# Designing a minibinder against a Chloroflexota chaperonin

A loop tryptophan, next to a strand bearing greasy side chains, is the most distinctive residue of this site, which also offers many charged groups. The target is a chaperonin from Chloroflexota, possibly a single domain of it, and the binder is a helical protein of 92 residues. Every structure and outcome described here is computed rather than measured.

Target sequence: MAASIVLTSDSPLLDQLDFKPYRNIAIRLVKPFLPNEGDPQTMEVKTPWGALLIAKKGDMLLSEVDKPEDMWPIDPEIFDKTYILIEPGVCMKRAVTMLVPMVNVTNGNEDEIVTVETLEGPENVRAGDFYLAKGIRGEIWAYPNEKVKLIMKPVD

Starting binder: SDEERRERRIEIRAKLMRRYLESQRERIAEAKGLSDEEAEKEIDRLVENYREYVEENLDVSSGNGALSLEDFREFFEDQGYGDEYYEEVVEQ

Predicted complex (target, then binder):
Amino acid sequence: MAASIVLTSDSPLLDQLDFKPYRNIAIRLVKPFLPNEGDPQTMEVKTPWGALLIAKKGDMLLSEVDKPEDMWPIDPEIFDKTYILIEPGVCMKRAVTMLVPMVNVTNGNEDEIVTVETLEGPENVRAGDFYLAKGIRGEIWAYPNEKVKLIMKPVD
Amino acid sequence: SDEERRERRIEIRAKLMRRYLESQRERIAEAKGLSDEEAEKEIDRLVENYREYVEENLDVSSGNGALSLEDFREFFEDQGYGDEYYEEVVEQ
């Protein structure tokens, strides 16, 4: 039985893996926060992740399509750089994520446990259930197969 | 252990949220009509409330929860904070 593998962002094994670009195709709703002159120019927003943020006039308010009332604000300049409008009120992320099936780390062994040293510490994952993700600064994390199936498409 | 990993994530996320909220202190003060001192106390309260939320909802056994690392990274990217911000908090 194969021993557990520990991956860090510096692991030489990463250079041998055939990471492919994937695009997040999940659609999000978006609208600008544009209060009238006589109304408050800021708004408290309780985000879906538990943070309370302050939106200001001109911020973009984003939400998931199945929970349109659960919004989070984004600075409009950041929105323009990170999202693409598909049609009025509908957007998706511009960025791609580099992914490779985790079983490529274990040479096809689905049951082998891989420890992935992420920015928040180690995660122990069964190779058959995850992809390995790599960020632009070399950071790595485990990305669930089920999420890839639902919202990630390879970029040709 | 799972409990050690969970506690580490809670601490990191609370530190990130505090740094973000401190960067928003003027906006918070103006929106709530607070002095600088009162705004700092409000940030303390908001961070503690956020820490409690994470403590109640973080599931280190699942990559698909609302508090997953992928979702949290995306939230901070939407606020203009990339992974270098994480590294500062982790004290590299």
């Amino acid at each position: 039985m194969a021993a557990s593998i520990v991956l860090t962002s510096d692991s030489p094994l990463l250079d041998q893996l055939d990471f492919k670009p994937y695009r997040n195709i999940a659609i999000r709703l978006v609208k600008p926060f544009l209060p009238n002159e006589g109304d408050p120019q800021t708004m408290e927003v309780k985000t879906p992740w538990g943070a309370l943020l302050i939106a200001k006039k001109g911020d973009m308010l984003l939400s998931e399509v199945d929970k349109p009332e659960d919004m989070w604000p984004i600075d409009p300049e950041i929105f323009d750089k990170t999202y693409i409008l598909i049609e009025p009120g509908v957007c998706m992320k511009r960025a791609v994520t580099m992914l490779v099936p985790m079983v490529n780390v274990t040479n096809g062994n689905e049951d082998e446990i891989v420890t992935v040293e992420t920015l928040e510490g180690p995660e122990n994952v069964r190779a058959g259930d995850f992809y390995l993700a790599k960020g632009i600064r070399g950071e790595i994390w485990a990305y669930p197969n089920e999420k890839v199936k639902l919202i990630m498409k390879p970029v040709d | 252990s799972d409990e050690e990993r969970r506690e580490r994530r809670i601490e990191i996320r609370a530190k990130l949220m505090r740094r973000y909220l401190e960067s928003q202190r003027e906006r918070i003060a103006e929106a709530k009509g607070l002095s600088d001192e009162e705004a700092e106390k409000e940030i303390d309260r908001l961070v503690e409330n956020y820490r409690e939320y994470v403590e109640e909802n973080l599931d280190v056994s699942s990559g698909n929860g609302a508090l997953s690392l992928e979702d949290f990274r995306e939230f901070f990217e939407d606020q203009g904070y990339g992974d270098e911000y994480y590294e500062e908090v982790v004290e590299q």

Each design is made from the running best and compared with it. Swaps are always in the binder, and the residues they touch belong to the target.

1. Q: In the first helix, Arg5 rests against target Pro122. What does swapping arginine 5 to tyrosine do?

A: Predicted affinity decreases sharply, and the model cannot place the binder reliably. The swap removes a positive charge near the target's acidic Glu123, which may matter, although the lone proline contact does not explain so large a loss. The starting design remains the running best.

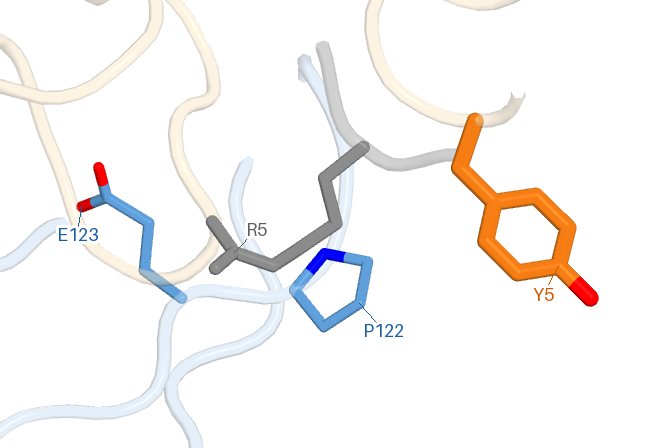
Arginine 5 to tyrosine, overlaid on the earlier pose near target Pro122 and Glu123, with the old side chain gray, the new one orange and target residues blue. Only one of the repeated predictions is pictured each time, with dashes for its possible hydrogen bonds; a bond that most other predictions lack is treated as absent in the text.

2. Q: Arg18 and Glu22, in the first helix, have no lasting target contact. Glu70, in the third, hydrogen-bonds to target Trp141 and touches Tyr143 and Lys147. What follows from arginine 18 to glutamate, glutamate 22 to arginine and glutamate 70 to aspartate?

A: This is a far poorer predicted binder, with no dependable placement, and it is dropped. The shorter aspartate may fall short of Trp141, but the exchanged charges could also disturb the binder's own helix.

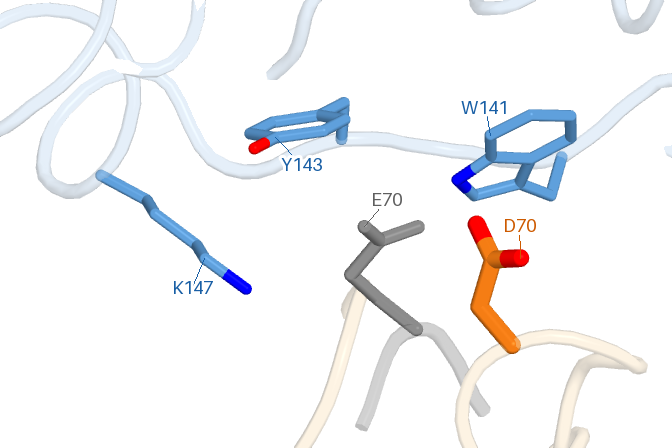
Glutamate 70 to aspartate, overlaid on the earlier pose beside target Trp141, Tyr143 and Lys147.

3. Q: Along the first helix, Arg13 forms a salt bridge with target Glu120. Arg27 pairs with Asp59, hydrogen-bonds to the Ile54 backbone and lies against Lys56, while Ala31 touches Thr42 and Ile54. How does the binder fare with arginine 13 to leucine, arginine 27 to glutamate and alanine 31 to leucine?

A: By the model it is much less likely to bind, and its position becomes uncertain. Glutamate at 27 would face a like charge in Asp59 and cannot donate arginine's hydrogen bond, and leucine may overfill the space at 31. Neither explanation is tested alone, and no swap is kept.

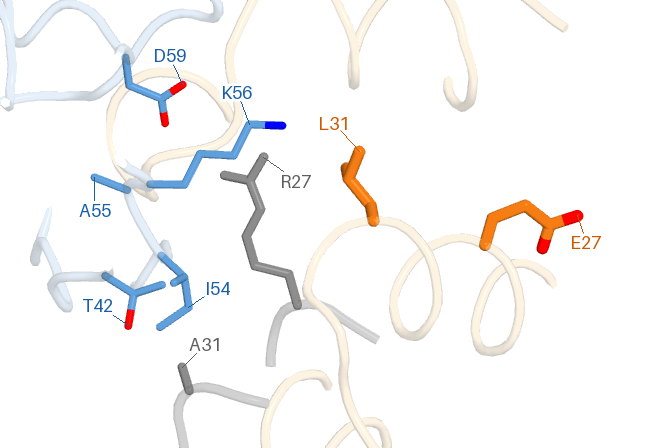
Arginine 27 to glutamate and alanine 31 to leucine, overlaid on the earlier pose near target Thr42, Ile54, Lys56 and Asp59.

4. Q: Asp71, in the third helix, makes a salt bridge with target Lys147. What is the effect of aspartate 71 to phenylalanine?

A: The swap is expected to hurt badly, leaving no convincing complex, so Asp71 stays. A bulky, uncharged ring probably suits this spot less well than a small polar group.

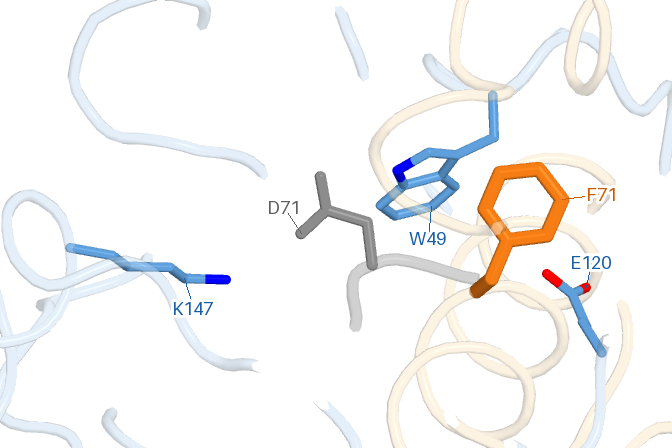
Aspartate 71 to phenylalanine, overlaid on the earlier pose with target Trp49, Glu120 and Lys147.

5. Q: Arg9, in the first helix, pairs with target Glu120 and Glu123. Tyr53, in the second, lies over Trp49 and Gly50, and Leu69, in the third, meets Thr118, Glu120 and Trp141. What comes of arginine 9 to alanine, tyrosine 53 to lysine and leucine 69 to phenylalanine?

A: Predicted binding is greatly reduced, and the model finds no trustworthy arrangement. Losing both the charge pairing and the aromatic cover for Trp49 could account for this, so little is learned about Phe69 itself. The design is set aside.

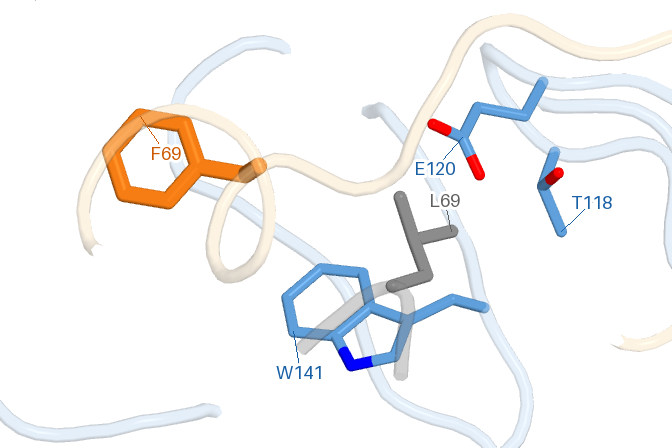
Leucine 69 to phenylalanine, overlaid on the earlier pose among target Thr118, Glu120 and Trp141.

6. Q: Lys32, in the first helix, pairs with target Glu44, and Asp71 with Lys147. Asp78, in the third helix, pairs with Lys93 and hydrogen-bonds to Trp72 and Tyr83. What happens with lysine 32 to asparagine, aspartate 71 to valine and aspartate 78 to methionine?

A: The result is a much poorer predicted binder whose placement is unreliable. Each swap neutralizes a side chain that faced an opposite charge, a plausible combined cost. The starting design is still the running best.

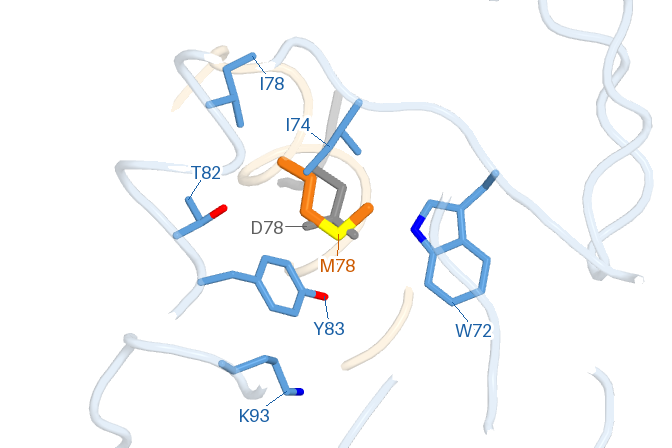
Aspartate 78 to methionine, with target Trp72, Ile74, Tyr83 and Lys93.

7. Q: Leu69 sits against target Thr118, Glu120 and Trp141. What does leucine 69 to tyrosine do on its own?

A: Predicted affinity increases, and this becomes the running best. Tyr69 keeps those neighbors and also reaches Leu119, while the binder's Glu70 now rests against Trp141. A flat ring with a polar tip seems to fit this partly greasy, partly acidic patch.

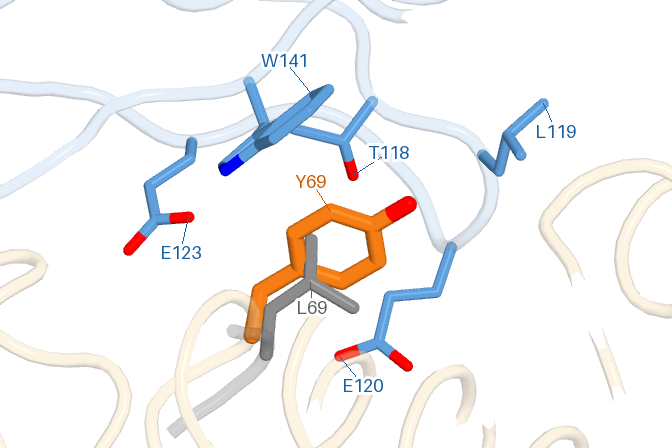
Leucine 69 to tyrosine, with target Thr118, Leu119, Glu120 and Trp141.

8. Q: Arg5 touches target Pro122, Tyr69 spans Thr118, Leu119, Glu120 and Trp141, and Phe72, in the third helix, only grazes Glu120. What is the result of arginine 5 to tyrosine, tyrosine 69 to leucine and phenylalanine 72 to tyrosine?

A: Predicted binding is reduced, so the running best stands. Tyr5 lies on Gly121 and Pro122, Leu69 retains only Glu120, and Tyr72 has no lasting partner. The binder's Ile12 also leaves Glu120, and its Asn64 leaves Phe130 and Pro144. Undoing Tyr69 probably contributes. Tyr5 again appears in a weaker design, though here a complex still forms in the model.

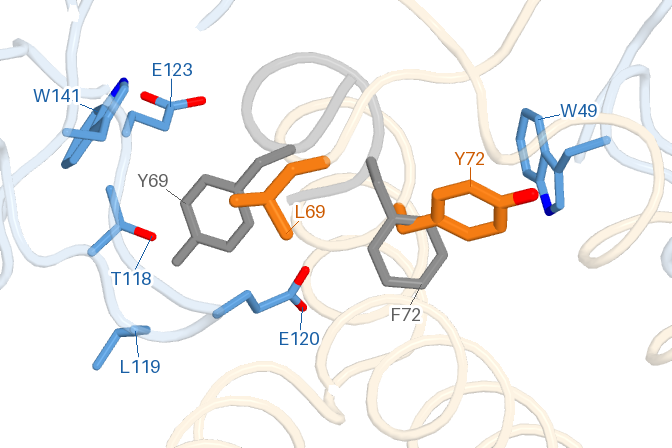
Tyrosine 69 to leucine and phenylalanine 72 to tyrosine, near target Trp49, Leu119, Glu120 and Trp141.

9. Q: Leu21, in the first helix, just brushes target Leu52 and Leu53. In the third, Phe72 grazes Glu120 and Glu74 pairs with Arg28. How do leucine 21 to tyrosine, phenylalanine 72 to tyrosine and glutamate 74 to aspartate turn out?

A: Together they are expected to help, and all are carried into the new running best. Tyr21 lies against Leu52 and hydrogen-bonds to its backbone, Asp74 pairs with both Arg28 and Lys93, and the binder's Ile28 meets Ile54. Tyr72 still only skims Glu120. The contacts point toward positions 21 and 74, but no swap is isolated.

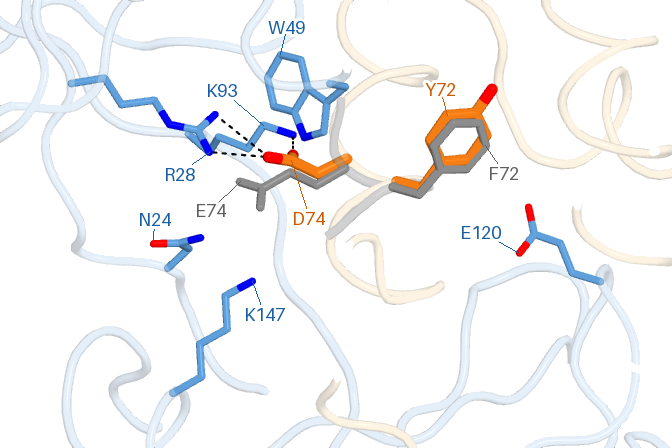
Glutamate 74 to aspartate and phenylalanine 72 to tyrosine, with target Arg28, Trp49, Lys93 and Glu120.

10. Q: Arg9 pairs with target Glu120 and Glu123 and hydrogen-bonds to the Pro122 backbone. Lys32 pairs with Glu44, and Tyr69 covers the patch around Leu119. What about arginine 9 to leucine, lysine 32 to arginine and tyrosine 69 to leucine?

A: Predicted affinity decreases steeply, with no settled docking position, and the swaps are discarded. Leucine can make none of Arg9's polar bonds, and the benefit of Tyr69 is given up. Arg32 preserves the charge and is the less obvious suspect.

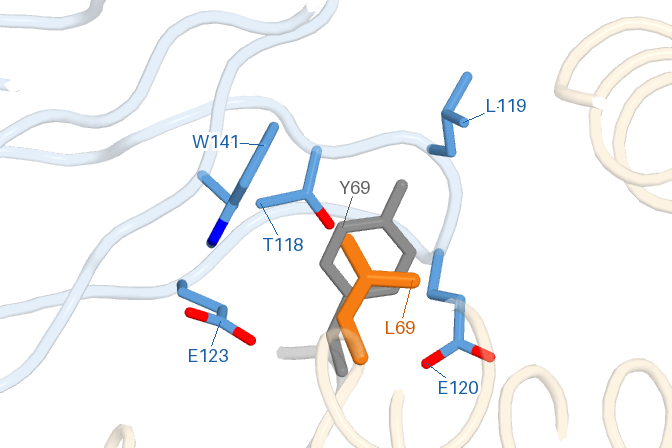
Tyrosine 69 to leucine, beside target Thr118, Leu119, Glu120 and Trp141.

11. Q: Tyr69 touches target Thr118, Leu119, Glu120 and Trp141. In the fourth helix, Glu87 pairs with Arg137 and Val90 lightly brushes Leu119. What follows from tyrosine 69 to tryptophan, glutamate 87 to aspartate and valine 90 to tryptophan?

A: The design is far less likely to bind, by the model, and is not kept. Trp69 loses Thr118, Asp87 holds the salt bridge, and Trp90 settles on Leu119. The binder's Leu67 gains Trp49 and its Asp83 trades Leu119 for Arg137, while its Asn64 leaves Pro144 and its Tyr86 stops hydrogen-bonding to Glu120. The large rings may crowd the Leu119 loop, but these modest shifts do not fully explain the drop.

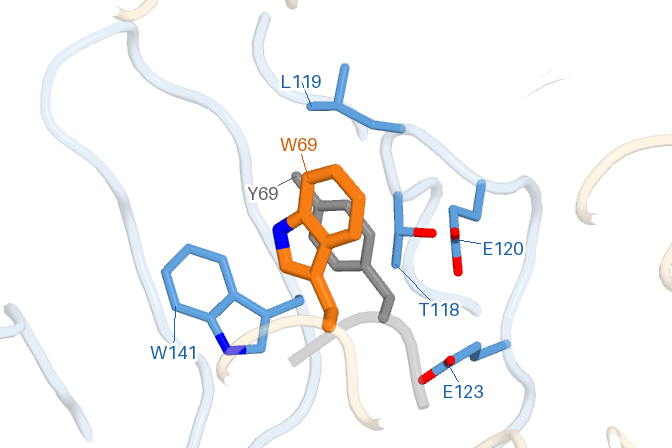
Tyrosine 69 to tryptophan, with target Thr118, Leu119, Glu120 and Trp141.

12. Q: Ala31 nestles against target Thr42 and Ile54, Tyr69 lies by Leu119 and Trp141, and Gln79, in the third helix, hydrogen-bonds to the Pro73 backbone. What do alanine 31 to asparagine, tyrosine 69 to asparagine and glutamine 79 to tyrosine do?

A: They are expected to hurt greatly, and the model no longer docks the binder with any certainty. Asparagine may be too large at 31 and too small at 69, while tyrosine may miss glutamine's backbone bond. The running best is unchanged.

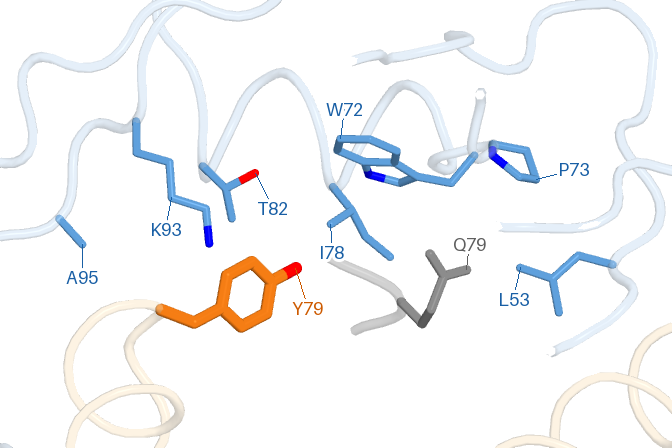
Glutamine 79 to tyrosine, overlaid on the earlier pose near target Leu53, Trp72 and Pro73.

13. Q: Arg5 rests on target Pro122, and Arg13 pairs with Glu120. Asp83, in the fourth helix, touches Leu119 and sits close to the like-charged Glu139. What is the effect of arginine 5 to lysine, arginine 13 to leucine and aspartate 83 to glutamate?

A: Predicted binding is improved, making this the running best. Lys5 pairs with Glu123, Leu13 has no lasting target contact, and Glu83 moves against Ile136, perhaps easing repulsion from Glu139. The binder's Tyr69 gains a hydrogen bond to Glu120, its Leu67 touches Trp49, and its Asp71 forms a backbone hydrogen bond with Trp49. Some contacts with Glu120, Gly50 and Pro144 fade. Credit cannot be divided, but Arg13 appears dispensable, which shifts suspicion in design 3 toward positions 27 and 31.

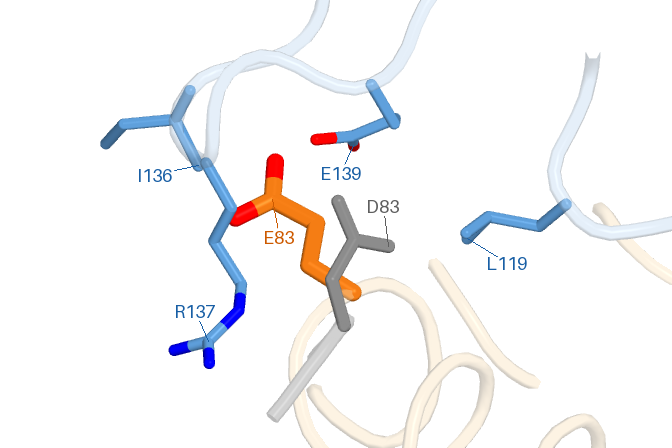
Aspartate 83 to glutamate, among target Leu119, Ile136, Arg137 and Glu139.

14. Q: Tyr85, in the fourth helix, makes no persistent contact with the target. What does tyrosine 85 to glutamine change?

A: Predicted binding is essentially unchanged. Gln85 also stays clear of the target, which probably explains the indifference. The running best keeps Tyr85.

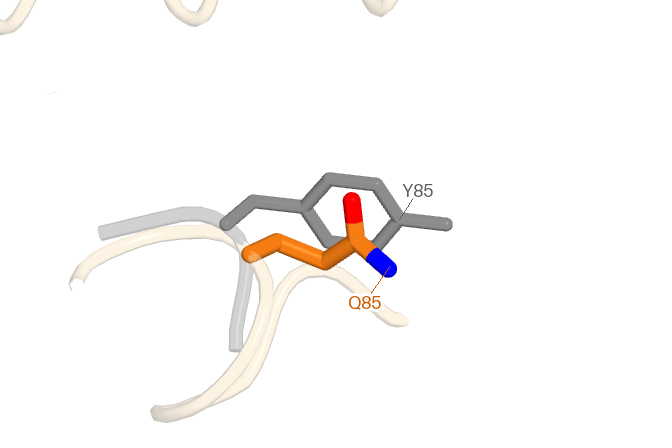
Tyrosine 85 to glutamine, with no target residue near enough to draw.

15. Q: Ile12, in the first helix, touches target Glu120. In the third, Phe75 lies among Trp49, Leu53 and Trp72, and Asp78 pairs with Arg28 and Lys93 and hydrogen-bonds to Tyr83. What comes of isoleucine 12 to tyrosine, phenylalanine 75 to tyrosine and aspartate 78 to phenylalanine?

A: This is a poorer predicted binder, and it is not adopted. Tyr12 still touches Glu120, and Tyr75 leaves Leu53 and hydrogen-bonds to Glu64. Phe78 joins Trp49, Leu53 and Trp72, while the binder's Asp71 loses its bond to Trp49 and its Tyr86 eases off Glu120. The new greasy contacts probably fail to repay the loss of Asp78's salt bridges.

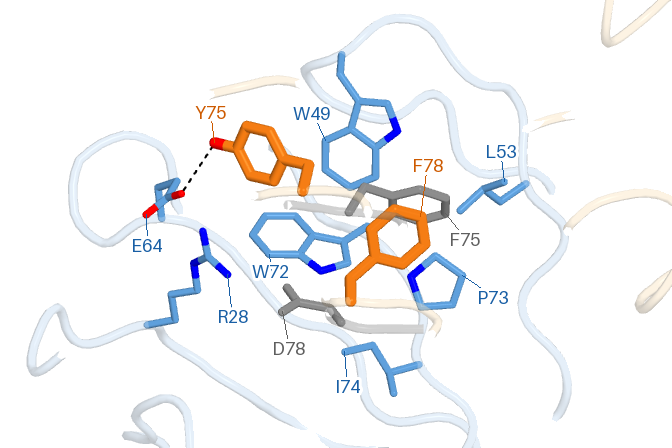
Aspartate 78 to phenylalanine and phenylalanine 75 to tyrosine, with target Arg28, Trp49, Leu53, Glu64 and Trp72.

Design 13 is the best overall, a far better predicted binder than the start, with a confidently modelled interface. Its new residues are Lys5, Leu13, Tyr21, Tyr69, Tyr72, Asp74 and Glu83.

Final binder: SDEEKRERRIEILAKLMRRYYESQRERIAEAKGLSDEEAEKEIDRLVENYREYVEENLDVSSGNGALSYEDYRDFFEDQGYGEEYYEEVVEQ

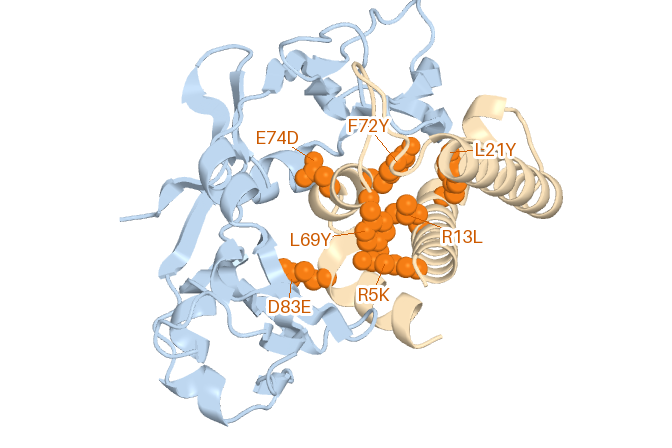
The final complex, with the target pale blue, the binder pale orange and the side chains that differ from the start as orange spheres.

The predictions favor a greasy center surrounded by matched charges. Target Trp49 is covered by the binder's Tyr53, Leu67, Tyr72 and Phe75, and the neighboring strand by Tyr20, Tyr21, Ile28 and a small Ala31. Tyrosine at binder position 69, beside target Glu120, is the only gain shown by a single swap.

Around that center, the model favors positive side chains at binder positions 5, 9, 27 and 32, facing target Glu123, Glu120, Asp59 and Glu44. It favors aspartates at 74 and 78, facing target Arg28 and Lys93, and retains Glu87 opposite Arg137. Binder Tyr21, Arg27 and Gln79 add hydrogen bonds to the target's backbone.

The clearest swaps to avoid, by these predictions, put an aromatic ring at binder position 5 or 71. Neutralizing 9 or 78, reversing the charge at 27, enlarging 31 and placing tryptophans at 69 and 90 also look unfavorable, though each is seen only alongside other swaps.